# Shaping an antibody Fv against a histidine kinase/HSP90-like ATPase domain

The target, from a Chloroflexota protein with a histidine kinase/HSP90-like ATPase domain: MSDVIELRVPPKLEHQSVARAAIGVIAGGLSFNYDEIIQLRVAVSEAFEIMLRRVERTSPESAPTEVIIRFKTDTDSIEVLIPGWPSIAGYVASEEEAESQALLESLMDEIMLDGGNEGEPVVRMLKRKEALDD

The starting Fv: VH: EVQLQQSGAELVRAGSSVKMSCKASGYKFTIGPINWVKQRPGQGLEWIGYIFSPLNLKKYNEKFKGKTTLTVDKSSSTAYMQLRSLTSEDSAVYFCARPDPSKPGSGFAYWGQGTTLTVSS VL: DISMTQGTSSLSARLGDRVTISCRASQDIYDRLNWYQQKPDGTVSLLIYYASNLQSGVPSRFSGSGSGTDYSLTISTLEQEDIATYFCQQSLTIPRTFGGGTKLEIK

Computed backbone of the complex, before any changes:
């Protein structure tokens, strides 16, 4: 991985557009095509909503004050990671998250949506640039 | 009940094209991709690719790029696969399959019955 | 691409035997491993998903186990209807890839 870019925002829906803008700029700089950039923007938006729902289910005294999104890049791929927090350890994913996972699986080349362990990502997504057709 | 019904067997000449169908019923067509799988006689299963209807999003196994075109007709809940420049290597049974969108990380929970393609010289 | 290897292409066992079919991935697939059964008439159905979860309607004599790169499908008590070819498949990344299959016969 050649670069790591980290975004930290409060867990509020109004900041979803910041995350979406960040992935758009990063993917454009790596020459992903238009469709791939749209897919990445949709995926990051969906992942952010998953995190908002998980924060809402956490007791206020234990809820995180920020959502962290890491973008790991190389010449032909972007990996997106969202770490968990201590009070989310052992979280059991809801049925509405199953639909989100189905969408993300269609958009991304790899997806892991985990229940979360302290210090480990609860969302991991990978997208590779498509090879040009001959 | 969720069902994937595929079009019937095809006998076609080498060099031509064929288009086969996979009609979904029993749940929302737009939730999750339709995958296609090839099986040559007496051999294993090969993933061809998928199409995700809401975004017209297609992903192909590199081996099948240039050979295969995936499309969808949302109004009839039908996915299509076209194979072009047919050779004897394309003679196989072709399945459509899809995951259960209510079970994250699930495999292909639903399979069509398969379409047998025979390519003659 | 992640290659999937089933070390045994054909297996014979007696009714009532405990049968285990193995599958190895070329890299860690984090339990994203599915098992399929293909009956002699060509019908394919899902048996096990996410390494160890039993699909609805599948008899409890089937079970899946393993982690990392090594996975197994077990039939605790072999029955006549279990004559089929069994395929493993990784669902971590695209392209999705299948093992070569293990044909199970009754001797």
């Amino acid at each position: 991985m050649s670069d790591v870019i980290e975004l930290r925002v409060p867990p509020k829906l109004e900041h979803q557009s910041v995350a979406r803008a960040a992935i758009g700029v990063i993917a454009g700089g790596l020459s992903f095509n238009y469709d791939e950039i749209i897919q990445l923007r949709v995926a990051v938006s969906e992942a952010f909503e998953i995190m908002l729902r998980r924060v809402e289910r956490t007791s206020p005294e234990s809820a995180p004050t920020e959502v962290i999104i890491r973008f790991k890049t190389d010449t032909d791929s972007i990996e997106v990671l969202i770490p968990g927090w201590p009070s989310i350890a052992g979280y059991v994913a809801s049925e509405e998250e199953a639909e989100s996972q189905a969408l993300l699986e269609s958009l991304m080349d790899e997806i892991m949506l985990d229940g979360g362990n302290e210090g480990e990502p609860v969302v991991r997504m990978l997208k590779r640039k498509e090879a040009l057709d001959d | 009940e969720v069902q994937l019904q595929q079009s019937g067997a095809e006998l076609v000449r080498a060099g031509s094209s064929v288009k086969m169908s996979c009609k979904a019923s029993g749940y929302k067509f737009t939730i999750g991709p339709i995958n296609w799988v090839k099986q040559r006689p007496g051999q294993g299963l090969e993933w061809i690719g998928y199409i995700f209807s809401p975004l017209n999003l297609k992903k192909y196994n590199e081996k099948f790029k240039g050979k295969t075109t995936l499309t969808v007709d949302k109004s009839s809940s039908t996915a299509y696969m076209q194979l072009r420049s047919l050779t004897s290597e394309d003679s196989a049974v072709y399945f459509c399959a899809r995951p259960d969108p209510s079970k994250p990380g699930s495999g292909f929970a639903y399979w069509g019955q398969g379409t047998t393609l025979t390519v003659s010289s | 691409d992640i290659s999937m290897t089933q070390g045994t292409s054909s297996l014979s066992a007696r009714l009532g035997d405990r049968v285990t079919i193995s599958c190895r991935a070329s890299q860690d697939i984090y339990d994203r491993l599915n098992w399929y059964q293909q009956k002699p008439d060509g019908t394919v159905s899902l048996l096990i998903y996410y390494a160890s979860n039993l699909q609805s309607g599948v008899p409890s004599r089937f079970s899946g186990s393993g982690s990392g790169t090594d996975y197994s499908l077990t039939i605790s008590t072999l029955e006549q209807e279990d004559i089929a070819t069994y395929f493993c498949q990784q669902s971590l990344t695209i392209p999705r890839t299948f093992g070569g299959g293990t044909k199970l016969e009754i001797k």

The site spans a helical face of the target, including E95 to L107, and an adjoining strand carrying D109, E110 and M112. It mixes acidic side chains with hydrophobic patches. At the start, VH covers the helical face and VL meets the strand.

Numbering runs sequentially along each chain, and antibody residues are marked VH or VL. Every structure and outcome here comes from a model's prediction of the interface, with nothing measured. Each mutant is built on and compared with the reference, the best design up to that point.

## CDR-H3 and the VL loops

The first mutant is VH P99→K + VH G105→N. The proline has no steady contact with the target, while the glycine backbone hydrogen-bonds to target E105. Predicted affinity increases, and this becomes the reference. VH K99 forms a salt bridge with target E105, VH N105 hydrogen-bonds to target Q101, and VH P104 settles against target A93. A positive charge and an amide plausibly suit this acidic, polar patch, though their contributions cannot be separated.

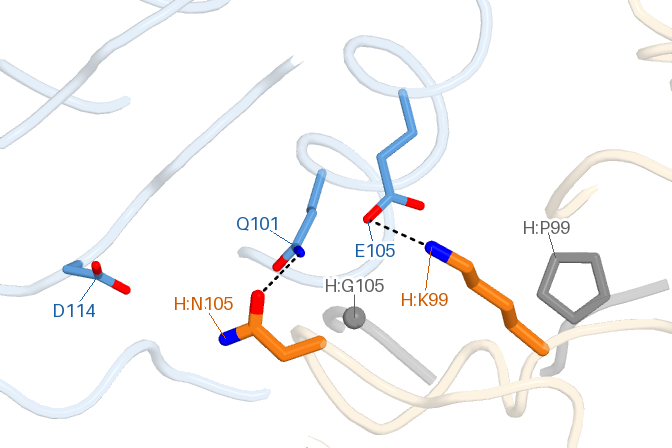
VH P99→K + VH G105→N near target Q101, E105 and D114, with old side chains gray, new ones orange and target residues blue. The close-ups each come from a single predicted structure, whose polar contacts are dashed; the discussion ignores those that don't recur across predictions.

Next comes VH L57→S + VH P104→S + VL R32→I. On the target, the leucine rests on S106 and L107, the proline lies against A93, and the arginine packs on M112 while pairing with D114. The mutant scores far below the reference. The model cannot place it reliably, so there are no new contacts to read. Giving up a salt bridge along with nonpolar packing may be too much at once.

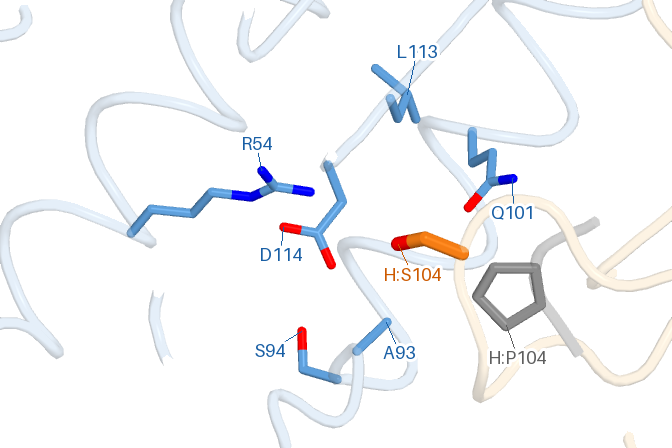
VH P104→S with target A93, S94 and Q101.

In VH P101→V + VL Y50→H + VL L92→A, the proline being replaced grazes target A98, the tyrosine hydrogen-bonds to target D114, and the leucine covers target M112. The combination is predicted to diminish binding. VH V101 picks up target A102, but VL H50 makes no lasting contact and VL A92 only brushes target D109 and E110. The shorter VL side chains probably give up more than the valine adds.

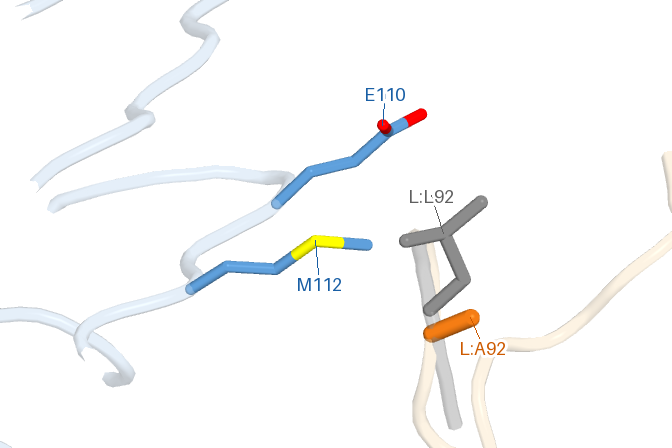
VL L92→A beside target E110 and M112.

Two of those positions return in VH G32→V + VH P101→I + VL L92→F. The glycine and proline lightly touch target A102 and A98, respectively, and the leucine sits on target M112. This mutant scores above the reference and replaces it. VH I101 packs on target A102, VL F92 spans target E110 and M112, and VH K103 gains a salt bridge to target E95. Larger hydrophobic side chains likely fill the interface better. VH V32 is carried along without a steady contact, and no single swap can claim the gain.

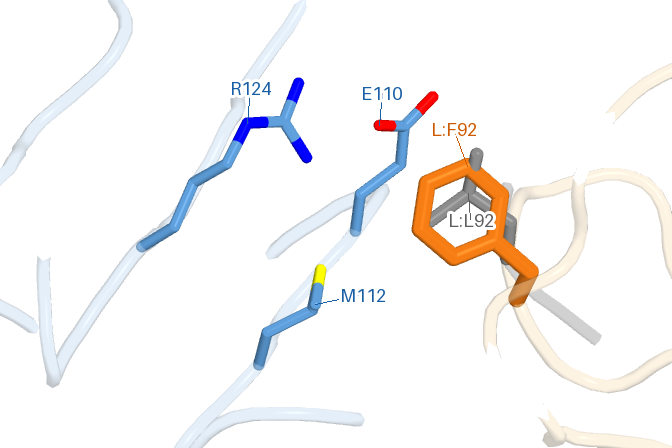
VL L92→F with target E110, M112 and R124.

## The helical face and the strand edge

VH F52→L changes a CDR-H2 ring that lies on target L103 and S106. Predicted affinity is essentially unchanged, so the reference keeps phenylalanine. The leucine only skims target S106, and VH K103 stops packing on target E95 while keeping its salt bridge. The ring's packing appears dispensable, at least when another sizeable hydrophobic residue stands in.

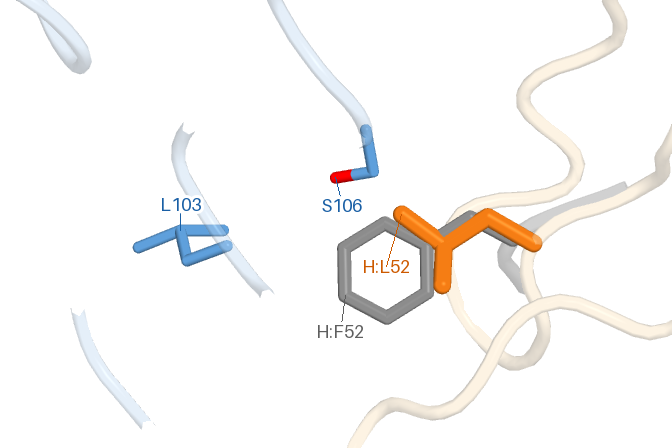
VH F52→L next to target L103 and S106.

Back in CDR-H3, VH I101→V + VH P104→E alters the isoleucine on target A102 and the proline lying along target A93, S94 and E95. Predicted affinity decreases. The valine still reaches target A102, and the glutamate packs on target A93, A98 and Q101, but its charge comes close to target E97. The salt bridge from VH K103 to target E95 also disappears. Repulsion is a likely cause, and losing proline's rigidity may contribute.

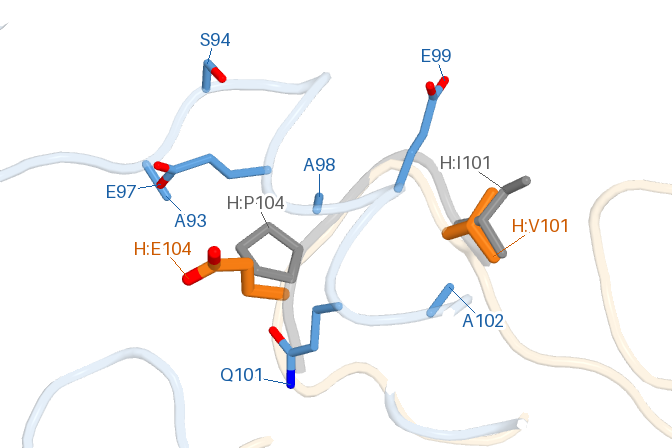
VH I101→V + VH P104→E among target A93, E97, A98, Q101 and A102.

VL R96→Y replaces a CDR-L3 arginine that makes only glancing contact with target E105 and D109. This single swap is predicted to diminish binding sharply. The tyrosine finds no steady partner, and CDR-H3 loses some hold on target E95 and Q101. The contacts alone do not explain so large a drop. The arginine may offset the two nearby acids, since charges act at a distance, or it may support the neighboring loops.

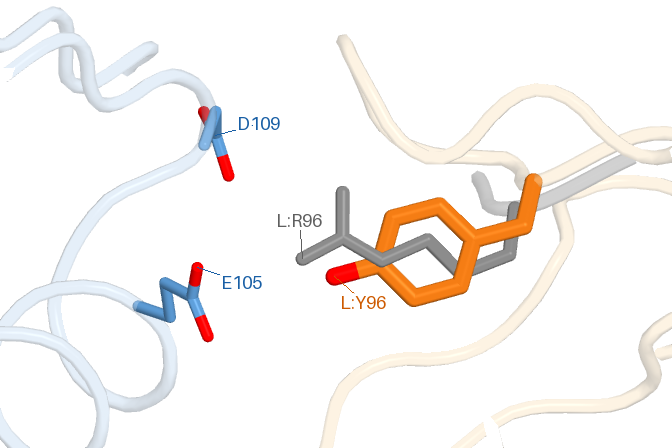
VL R96→Y near target E105 and D109.

Now consider VH S102→L + VL T93→S. The serine sits at the fringe of target E95 and A98, while the threonine packs on target E110 and hydrogen-bonds to it and to target R128. The pair scores below the reference. VL S93 preserves the threonine's contacts, and VH L102 packs on target E95, but VH K103 loses its salt bridge there. The leucine may be displacing a better partner for that acid, although the swaps are not tested apart.

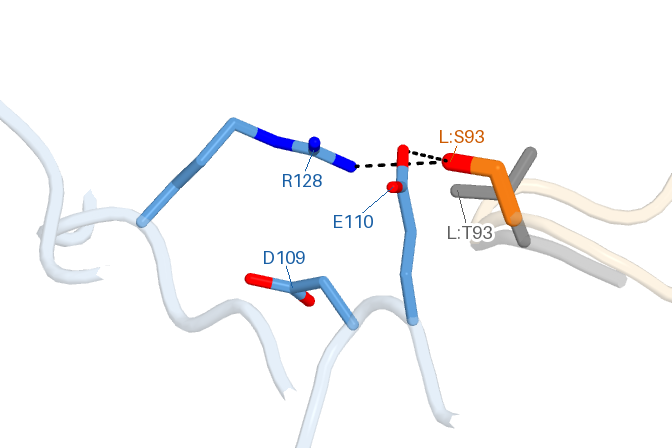
VL T93→S with target D109, E110 and R128.

VH F52→H + VH S102→D + VH N105→Y changes the ring on target L103 and S106, the serine near target E95, and the asparagine bonded to target Q101. Predicted affinity falls steeply. The histidine adds a hydrogen bond to target S106, and the tyrosine bonds to target L113 and D114. However, VH I101 leaves target A102, and VH K103 leaves target E95. An aspartate beside that glutamate, or a bulky tyrosine shifting the loop, could be responsible. Extra hydrogen bonds do not guarantee a better interface.

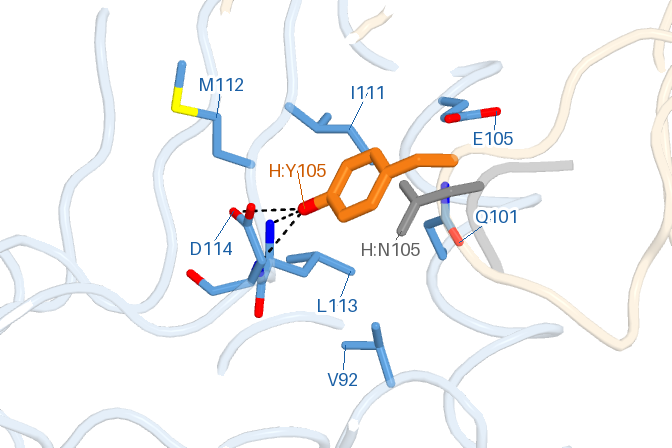
VH N105→Y among target Q101, E105, L113 and D114.

On the strand side, VL R32→E + VL T93→N replaces the arginine that engages target M112 and D114 and the threonine bonded to target E110 and R128. The mutant scores far below the reference, and no dependable binding geometry emerges. Charge reversal is a natural suspect, because a glutamate would face the aspartate that the arginine pairs with. The asparagine may also fit poorly.

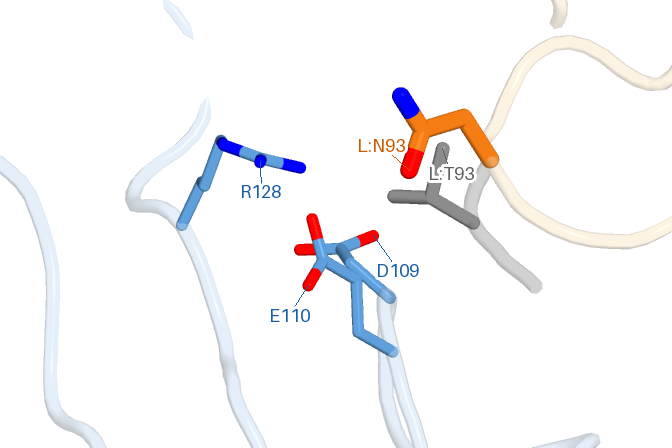
VL T93→N beside target D109, E110 and R128.

## CDR-H2 and the surrounding loops

VH F52→R again changes the ring over target L103 and S106. The swap is predicted to diminish binding. Arginine keeps the packing on target L103 but not on S106. Since leucine is tolerated with even less contact, the likelier problem is a charge placed against a hydrophobic spot. An acidic target does not welcome positive residues everywhere.

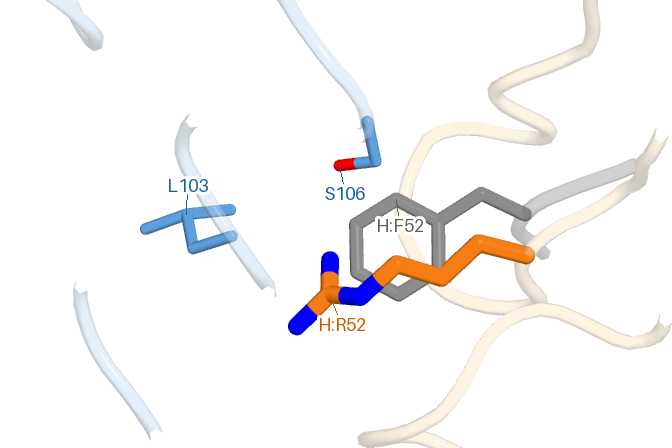
VH F52→R with target L103 and S106.

With VH I101→L + VL R32→V, the residues replaced are the isoleucine on target A102 and the arginine on target M112 and D114. Predicted affinity decreases greatly, and the model settles on no trustworthy arrangement. Isoleucine, glutamate and valine at VL 32 have now all accompanied this result. That points to the arginine as an anchor, though each mutant carries other swaps too.

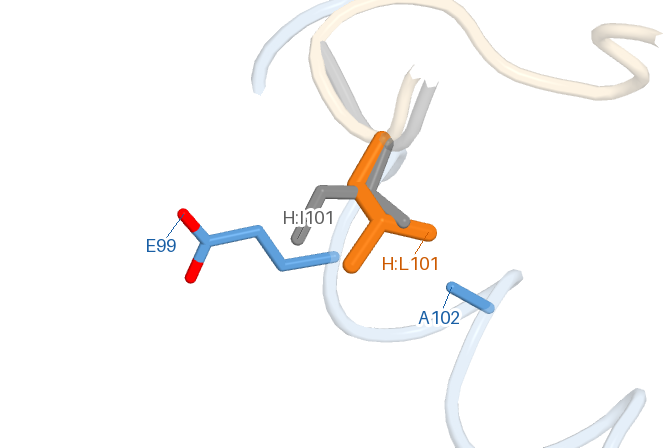
VH I101→L overlaid on the reference's pose, near target E99 and A102.

The next mutant is VH L57→F + VL Y50→L + VL F92→T. In the reference, the leucine touches target Q39 and L107, the tyrosine bonds to target D114, and the phenylalanine covers target E110 and M112. It scores far below the reference. VH F57 retains only target Q39, VL L50 has no stable contact, and VL T92 hardly reaches the strand. VH K103 also lets go of target E95. As with the earlier histidine and alanine at these VL positions, losing the D114 bond and the cover over M112 probably matters.

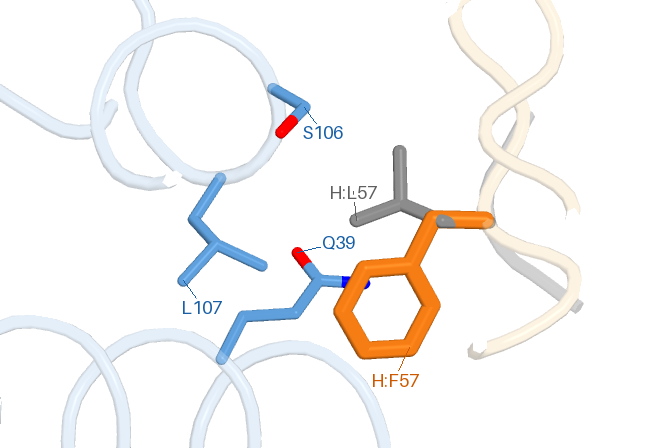
VH L57→F near target Q39, S106 and L107.

VH L57→V changes that same leucine, against target Q39 and L107, on its own. It is predicted to boost binding and becomes the reference. The valine keeps target Q39, while VH F52 now reaches target L107. VH L55 packs on target V42 and makes a backbone hydrogen bond to target Q39. A compact, branched hydrophobic residue seems to let CDR-H2 seat more closely, so the gain shows up in its neighbors.

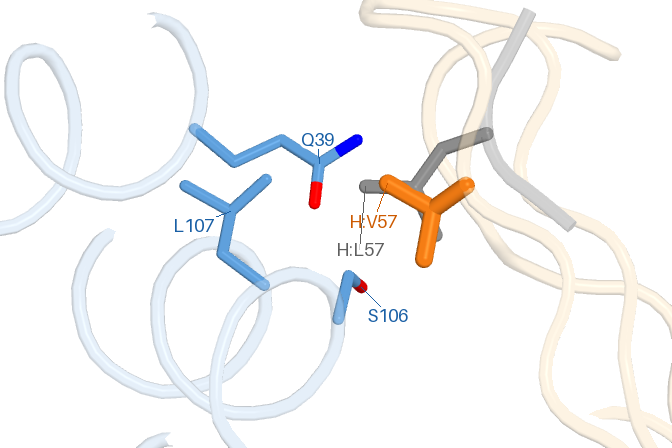
VH L57→V with target Q39, S106 and L107.

VH Y50→L removes a tyrosine that packs on target S106 and hydrogen-bonds to its backbone. The mutant scores about level with the reference, which stays as it is. The leucine makes no persistent contact, suggesting that the tyrosine's tidy hydrogen bond contributes little overall.

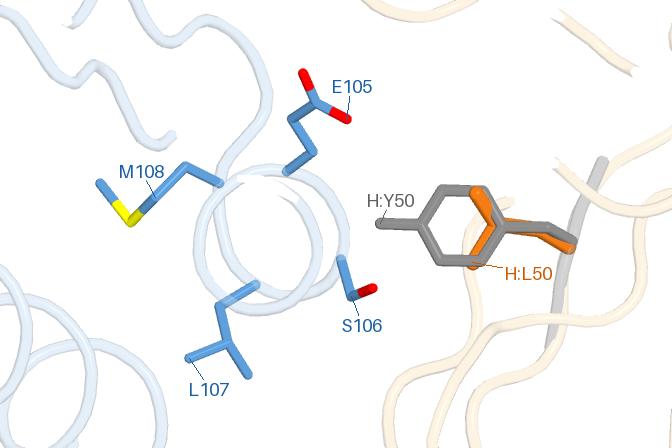
VH Y50→L beside target E105, S106 and L107.

In VH F52→T + VH K59→W, the phenylalanine being replaced covers target L103, S106 and L107, and the lysine pairs with target D109 while lying near target K127. Predicted affinity decreases. The threonine just grazes target S106, and the tryptophan just grazes target D109. VH L55 loses target Q39 and V42, and VH N56 loses its hydrogen bond to target D35. The missing salt bridge and a looser CDR-H2 are both plausible causes.

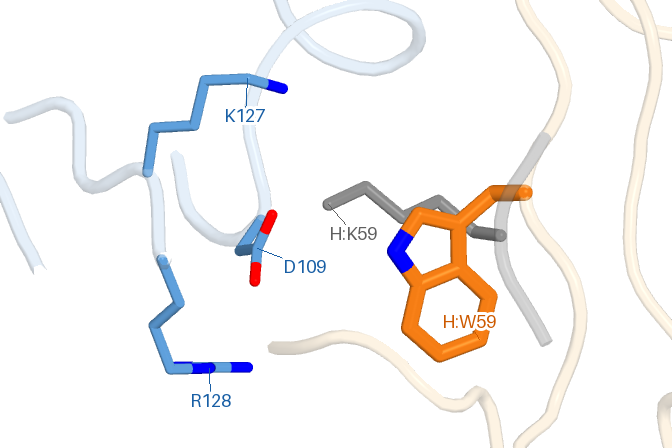
VH K59→W near target D109, K127 and R128.

## The whole interface

The best design carries VH G32→V + VH L57→V + VH P99→K + VH P101→I + VH G105→N + VL L92→F. It scores far above the starting Fv, and its interface is predicted with confidence.

Its sequence: VH: EVQLQQSGAELVRAGSSVKMSCKASGYKFTIVPINWVKQRPGQGLEWIGYIFSPLNVKKYNEKFKGKTTLTVDKSSSTAYMQLRSLTSEDSAVYFCARKDISKPNSGFAYWGQGTTLTVSS VL: DISMTQGTSSLSARLGDRVTISCRASQDIYDRLNWYQQKPDGTVSLLIYYASNLQSGVPSRFSGSGSGTDYSLTISTLEQEDIATYFCQQSFTIPRTFGGGTKLEIK

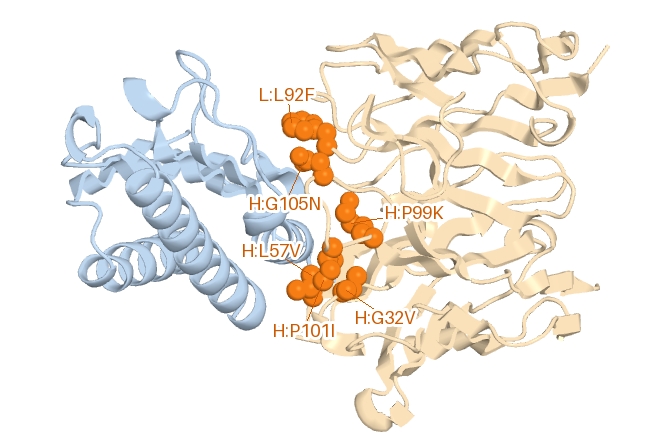
The final complex, with the target pale blue, the Fv pale orange and the side chains that differ from the start as orange spheres.

## What this target wants

The predictions favor positive side chains facing the target's acids: VH K99 at E105, VH K103 at E95, VH K59 at D109 and VL R32 at D114. VL R96, near target E105 and D109, has the clearest support from a single swap despite its slight contacts. Polar partners complete the pattern, with VH N105 at target Q101, VL Y50 at target D114, and VL T93 and the VL I94 backbone along the strand edge.

They also favor hydrophobic residues sized to their spots: a large ring at VL 92 over target M112, isoleucine at VH 101 on target A102, and a compact valine at VH 57 beside target Q39. VH 52 accepts phenylalanine or leucine, and VH Y50 can give way to leucine with little predicted change.

The modelled outcomes argue against removing either VL arginine, putting arginine at VH 52, adding acids to the tip of CDR-H3, or shrinking VL 92 while giving up VL Y50. They also disfavor mutants that break the pairing of VH K103 with target E95. Much of this evidence comes from combined swaps, so it supports the overall pattern more firmly than any one residue's share.